Designing a minibinder against a Bacillota pyridoxamine 5'-phosphate oxidase N-terminal domain-containing protein

The target protein: MIYLKKKERSNMDKIIEKALEGFEKEIGQDKLMVLATRNKEGVSARTVNIYTYEGCFYFVTEADSNKYEQISKNNSVALSIDAIQIRGIGTLLSHPLSDSNEQIIGYVQSGLPHHFDRYKGDPAMRLIKITPSYASFLSMETGNGYVIDYKNQTAMPIEHKM

The starting binder, 78 residues long: SREEMIREGVEEYKRLFAQLKAETDPARQAELLSQMGDVALYLLEIGPNNPEFKAQKKAARDYARANGLDADLLDNYI

A model of the two together, with the target as the first chain:
């Protein structure tokens, strides 16, 4: 029984790794996505540019924007574009160029040199972290994809039926 | 030049904002807000730190909120 349980766990780890690799490739360096946020009165949505780092998603916004205010009061968010769906929790971080964000922004700028320098003169800019709980995607090239449960660390293959 | 393209984009944003302030039809107001959002995307790409653009964007956001309009149409991308 221990051997079979280890084999099942090892197989799931490979499935998750493949799913996360495929998801990262589908998003790429950065990607325009619709961000949904909410308050007591309803749900709002708008486009943001999404960056990735260590399995989380990031965007920049102004501190006085509606999306920032809504996340500050209710941190449940969703992201969507094409066949990509992400559900998660938003965390309000400091200015993108703050020392506390150096690891994240250093990584993103390794592929987008000087990209965040344009915010240097604007103290109202904030970095927002989205920690996913659930995602689904399909590869545009293959039509195959995954549903990912981040809480349980499982993934399930799916494919687009035409 | 890039500086001229930025100035032209800022002038287009201002022209749309003036039309918005004169408009009373909700469907026309939503269309104007969406067009302003499109110009903002262009300006984000070529000149996001332009001081006049930042001031105009803030004024437009404040106007939309004060008049019960959909400020999220203005806040695409940032």
């Amino acid at each position: 029984m221990i051997y079979l349980k280890k084999k099942e766990r090892s197989n799931m780890d490979k499935i998750i790794e493949k799913a996360l690799e495929g998801f990262e490739k589908e998003i790429g360096q950065d990607k325009l996505m619709v961000l949904a946020t909410r308050n007591k009165e309803g749900v709002s949505a708008r486009t943001v540019n999404i960056y990735t780092y260590e399995g989380c998603f990031y965007f920049v916004t102004e501190a006085d924007s509606n999306k920032y205010e809504q996340i500050s009061k209710n941190n449940s968010v969703a992201l969507s574009i094409d066949a990509i769906q992400i559900r998660g929790i938003g965390t309000l971080l400091s200015h993108p160029l703050s020392d506390s964000n150096e690891q994240i922004i250093g990584y993103v700028q390794s592929g987008l040199p000087h990209h965040f320098d344009r915010y240097k003169g604007d103290p109202a800019m904030r970095l927002i972290k989205i920690t996913p709980s659930y995602a689904s995607f399909l590869s545009m090239e293959t039509g195959n994809g995954y549903v990912i449960d981040y809480k349980n660390q499982t993934a399930m293959p799916i494919e687009h039926k035409m | 030049s890039r500086e001229e393209m930025i100035r032209e984009g800022v002038e287009e944003y201002k022209r749309l904002f003036a039309q918005l302030k004169a408009e009373t039809d909700p469907a026309r107001q939503a269309e104007l807000l969406s067009q302003m959002g499109d110009v903002a995307l262009y300006l984000l790409e070529i000149g996001p730190n332009n001081p006049e653009f930042k001031a105009q964007k803030k004024a437009a956001r404040d106007y939309a909120r004060a008049n019960g309009l959909d400020a999220d149409l203005l806040d695409n991308y940032i």

The target's site includes a strand around Thr47, acidic Glu62, Asp64 and Asp122, polar Asn66 and Lys67, and a patch formed by Arg118, Tyr119 and Met125. The starting binder meets the acids with basic residues on helix 3 and lays its tail along the strand.

Nothing here is measured in a lab: every structure and outcome is a computed prediction. Residues below belong to the binder unless assigned to the target.

1. If we put glycine in place of Leu44, isoleucine in place of Arg61 and leucine in place of Asn76, do we lose affinity? Yes, predicted affinity falls sharply, and no reliable complex emerges. Isoleucine cannot keep Arg61's salt bridges from helix 3 to target Glu62 and Asp64, and glycine may destabilize helix 2.

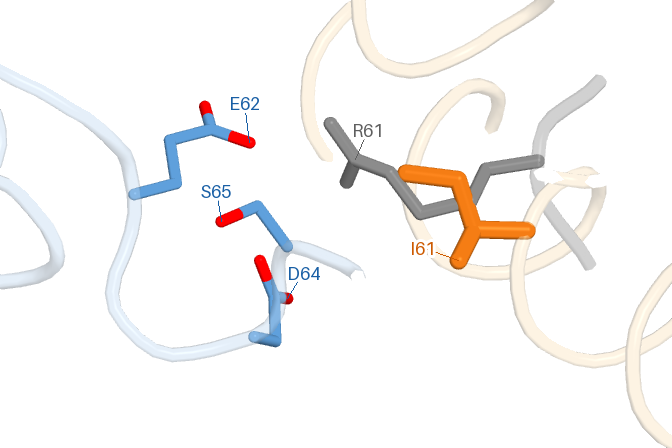
Isoleucine (orange) in place of Arg61 (gray), near target Glu62, Asp64 and Ser65 (blue). In every panel, a dashed line is a polar contact in that particular model; some don't hold up in repeat predictions, and the text doesn't count them.

2. Would phenylalanine in place of Lys58 and histidine in place of Arg65 mature affinity? No, they badly erode predicted affinity, leaving the binder's placement uncertain. On helix 3, Lys58 has no steady partner, while Arg65 hydrogen-bonds to target Asn66 and the Asp64 backbone. Either substitution could be responsible.

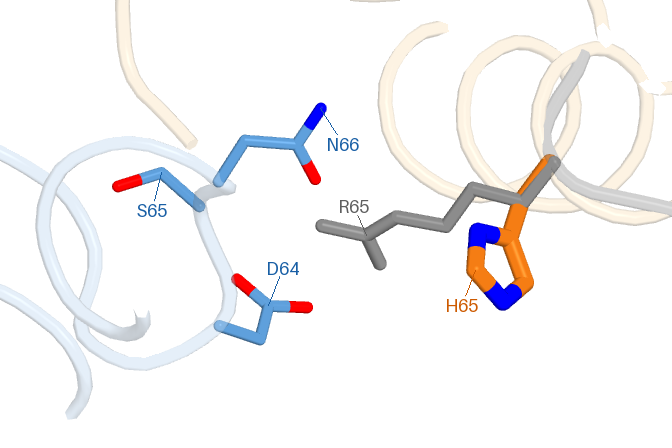
Histidine in place of Arg65, overlaid on the earlier pose beside target Asp64 and Asn66.

3. Is the variant with glutamate in place of both Arg65 and Ile78 a downgrade from the best design so far? Yes, a large predicted downgrade, with no dependable pose. The terminal Ile78 rests against target Glu62, Tyr119 and Met125. Both new carboxylates would lie near target acids, so repulsion is plausible.

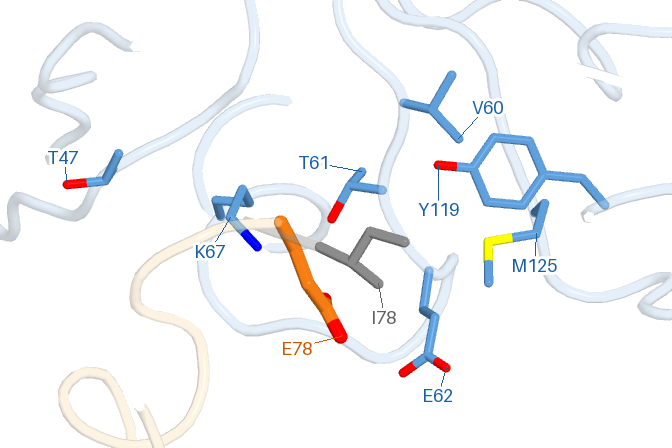
Glutamate in place of Ile78, overlaid on the earlier pose near target Glu62, Tyr119 and Met125.

4. Do tyrosine in place of Asn49 and threonine in place of Arg65 do anything to binding? Yes, they strengthen predicted binding, and both carry forward. Loop position 49 trades a hydrogen bond to the target's Arg118 backbone for packing against its Gly121 and Asp122. Thr65 loses arginine's contacts, suggesting that the ring supplies the gain, though it is not tested alone.

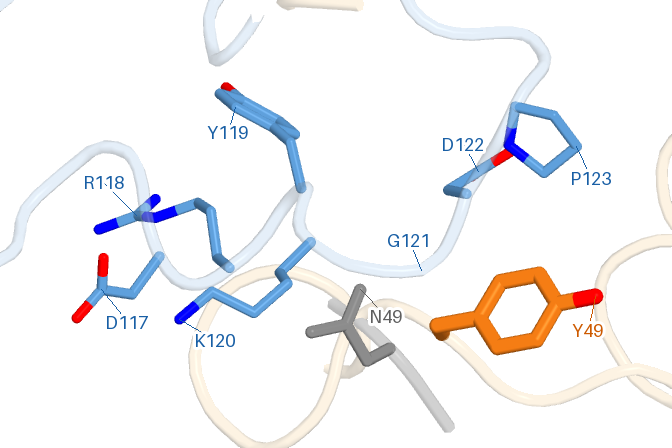
Tyrosine in place of Asn49, beside target Arg118, Gly121 and Asp122.

5. Does the variant with isoleucine in place of Lys54, asparagine in place of Lys58 and leucine in place of Ile78 bind less well? Yes, it is predicted to bind far less well, and cannot be placed reliably. Helix 3 gives up Lys54's salt bridges to target Glu62 and Asp122. Leucine's different branching may also fit poorly against target Val60, Tyr119 and Met125.

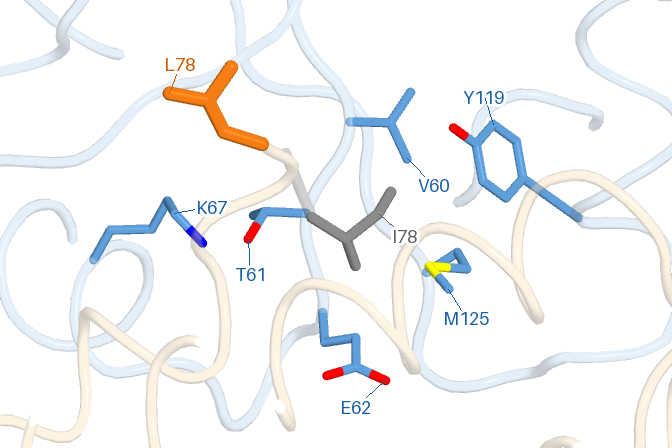
Leucine in place of Ile78, overlaid on the earlier pose near target Val60, Tyr119 and Met125.

6. If we put methionine in place of Leu33 and arginine in place of Thr65, do we lose affinity? No, we gain predicted affinity and keep both. Position 33, on helix 2, makes no lasting contact either way. The restored Arg65 is the likelier contributor, recovering its hydrogen bonds and forming a salt bridge with target Asp64.

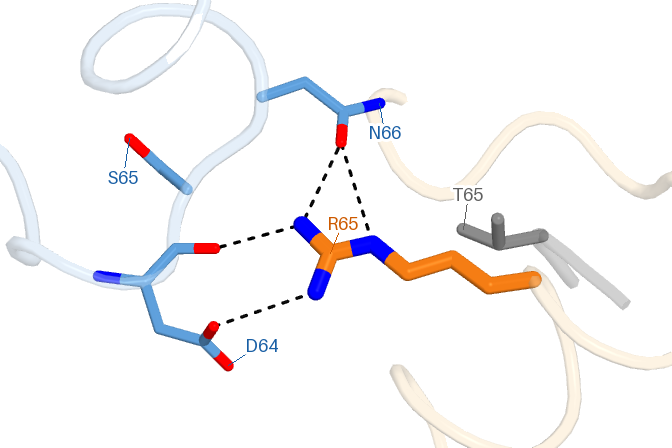
Arginine in place of Thr65, beside target Asp64, Ser65 and Asn66.

7. Would tryptophan in place of Asp75, leucine in place of Tyr77 and glutamine in place of Ile78 mature affinity? No, computed affinity drops steeply, and the pose is unresolved. In the unchanged tail, Tyr77 lies against target Leu32 and Thr47, and Ile78 occupies a hydrophobic patch that probably suits polar glutamine poorly.

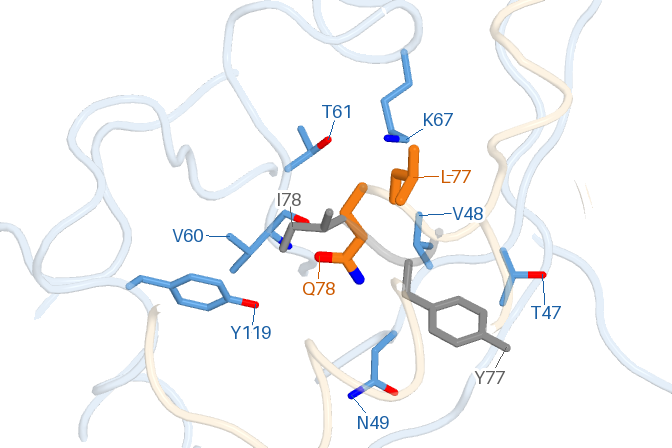
Glutamine in place of Ile78 and leucine in place of Tyr77, near target Thr47, Val60 and Tyr119.

8. Should glutamine in place of Leu44, asparagine in place of Lys54 and tyrosine in place of Arg61 count as a downgrade? Yes, a predicted downgrade. Position 44 swaps packing against target Arg118 and Tyr119 for a hydrogen bond to target Glu62. Asn54 hydrogen-bonds to target Asp122 and Tyr61 leans on target Asp64 and Ser65, but these neutral contacts apparently cannot replace the lost salt bridges.

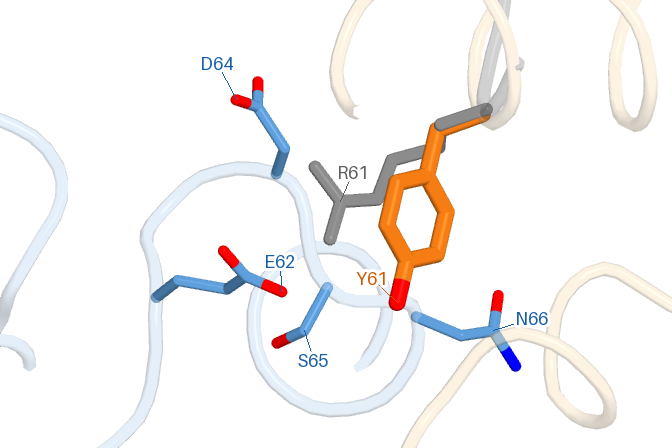
Tyrosine in place of Arg61 near target Glu62, Asp64 and Ser65, with the old binder overlaid on the new pose.

9. Do asparagine in place of Tyr49 and serine in place of Tyr77 affect binding at all? Yes, they greatly weaken modelled binding, leaving no convincing pose. Both rings provide packing, Tyr49 against target Gly121 and Asp122, and Tyr77 against target Leu32 and Thr47. Losing both without compensation may be the cause.

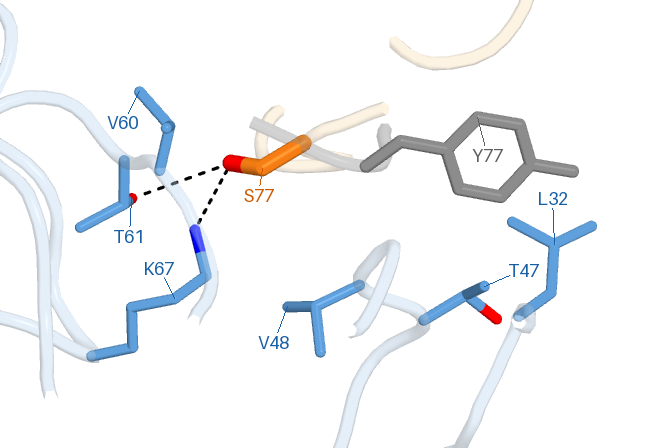
Serine in place of Tyr77, near target Leu32, Thr47 and Val48.

10. With methionine in place of Lys57, glutamate in place of Asp72 and methionine in place of Tyr77, does the design bind less well? Yes, predicted binding is weaker. In the tail, Glu72 preserves the links to target Arg46 and Asn66. The cost more likely comes from losing Lys57's salt bridge to target Glu62, or position 77's backbone hydrogen bond to target Thr47.

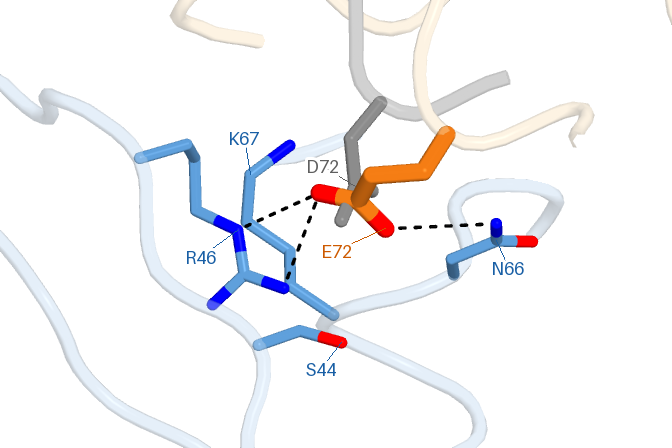
Glutamate in place of Asp72, beside target Ser44, Arg46 and Asn66.

11. If we put lysine in place of Tyr49, isoleucine in place of Arg61 and phenylalanine in place of Tyr77, do we lose affinity? Yes, predicted affinity plunges, and the binder has no trustworthy position. Phenylalanine removes only a hydroxyl, so suspicion falls more on losing Tyr49's ring and Arg61's salt bridges.

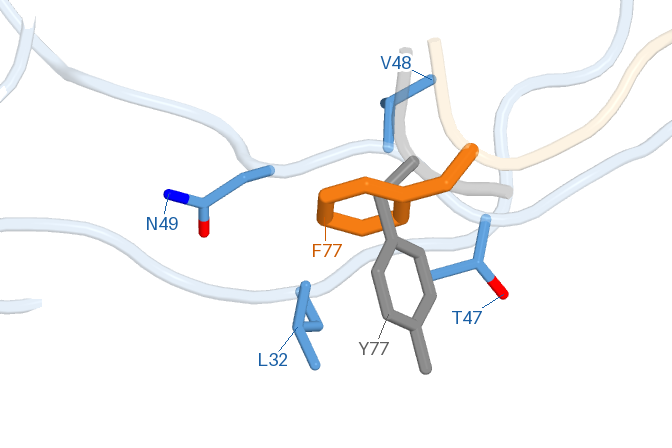
Phenylalanine in place of Tyr77, near target Leu32 and Thr47.

12. Would methionine in place of Glu45, serine in place of Ala71 and glycine in place of Tyr77 mature affinity? Yes, predicted affinity rises, and all three stay. Met45 reaches target Leu32, which Tyr77 previously covered, and Ser71 turns a faint contact with target Asn66 into a hydrogen bond. Gly77 keeps the backbone bond to target Thr47 and adds one to target Lys67. Removing the ring may make room for helix 2, whose Leu41 now meets target Thr47 while Leu44 moves onto target Leu32 and Val48.

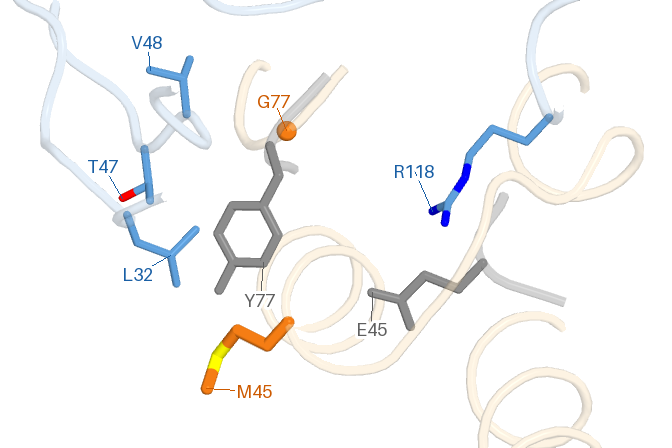
Glycine in place of Tyr77 and methionine in place of Glu45, near target Leu32, Thr47 and Val48.

13. Are asparagine in place of Ser71 and lysine in place of Gly77 a downgrade from the best design so far? Yes, a severe predicted downgrade. Both positions lose their hydrogen bonds, the binder shifts, and Leu41 and Leu44 give up their new packing. The larger side chains probably do not fit this close arrangement.

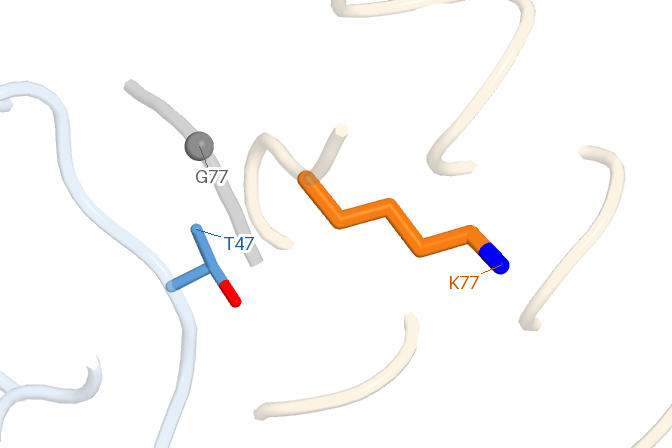
Lysine in place of Gly77, shown with target Thr47.

14. Do tyrosine in place of Leu44, tryptophan in place of Tyr49 and isoleucine in place of Lys54 change binding? Yes, they weaken predicted binding. Tyr44 loses leucine's fit against target Leu32 and Val48, Trp49 still packs but lacks the hydrogen bond to target Asp122, and Ile54 cannot form salt bridges. This step does not separate those losses.

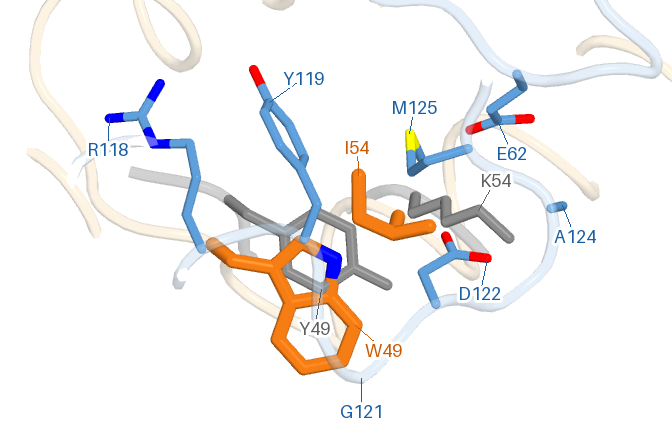
Tryptophan in place of Tyr49 and isoleucine in place of Lys54, near target Glu62, Arg118 and Asp122.

15. Does the variant with lysine in place of Gly47, glutamine in place of Tyr49 and phenylalanine in place of Ile78 bind less well? Yes, it is expected to. In the loop, Lys47 gains a salt bridge to target Asp30, but Gln49 retains only the contact with target Arg118. Phe78 loses isoleucine's packing against target Val60 and Tyr119. The lost packing may outweigh the new contacts.

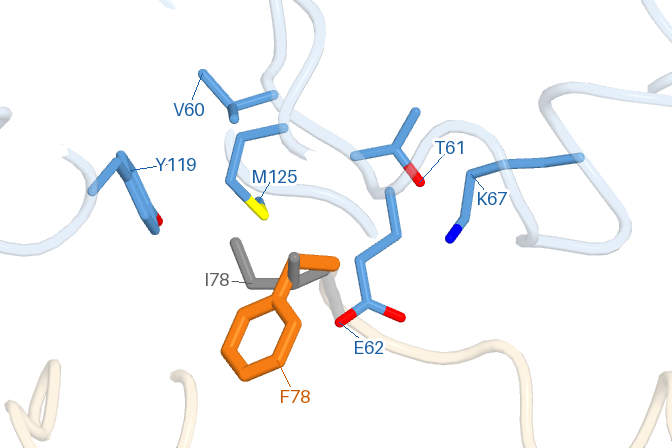
Phenylalanine in place of Ile78, among target Val60, Glu62, Tyr119 and Met125.

16. If we put serine in place of Pro48 and leucine in place of Lys54, do we lose affinity? No, we gain predicted affinity and keep both. Loop position 48 only grazes target Arg118 either way. Leu54 gives up the salt bridges to target Glu62 and Asp122, and Ile78 loses its backbone bond to target Lys67. The contacts do not explain this gain.

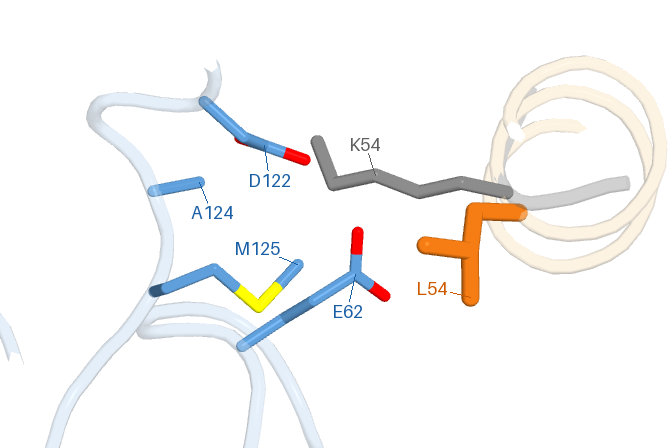
Leucine in place of Lys54, near target Glu62, Asp122 and Met125.

Step 16 gives the best design overall, predicted to bind far better than the start. It carries Met33, Met45, Ser48, Tyr49, Leu54, Ser71 and Gly77.

Its sequence: SREEMIREGVEEYKRLFAQLKAETDPARQAELMSQMGDVALYLLMIGSYNPEFLAQKKAARDYARANGLDSDLLDNGI

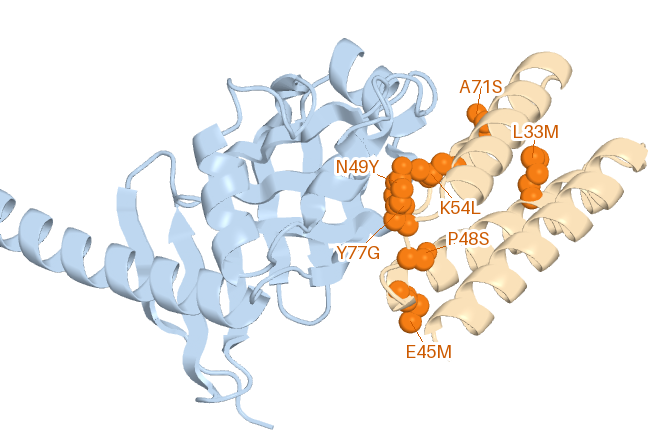
The final complex, with the target pale blue, the binder pale orange and side chains that differ from the start as orange spheres.

Against this target, the predictions favor basic side chains facing its Glu62 and Asp64, especially Arg61, supported by Lys58 and Arg65. Lys54's charge is dispensable. They favor aliphatic residues at 41, 44 and 45 over target Leu32, Thr47 and Val48, and tyrosine at 49 beside target Arg118 and Tyr119. In the tail, they favor polar Ser71, Asp72 and Asp75 around target Asn66, glycine at 77 pairing with the target's Thr47 backbone, and isoleucine at 78 against target Tyr119 and Met125.

They disfavor removing Arg61's charge, crowding positions 44, 71 and 77 once helix 2 packs against the strand, and replacing Ile78, even with leucine. Because every step combines substitutions, each of these single-position preferences remains an inference.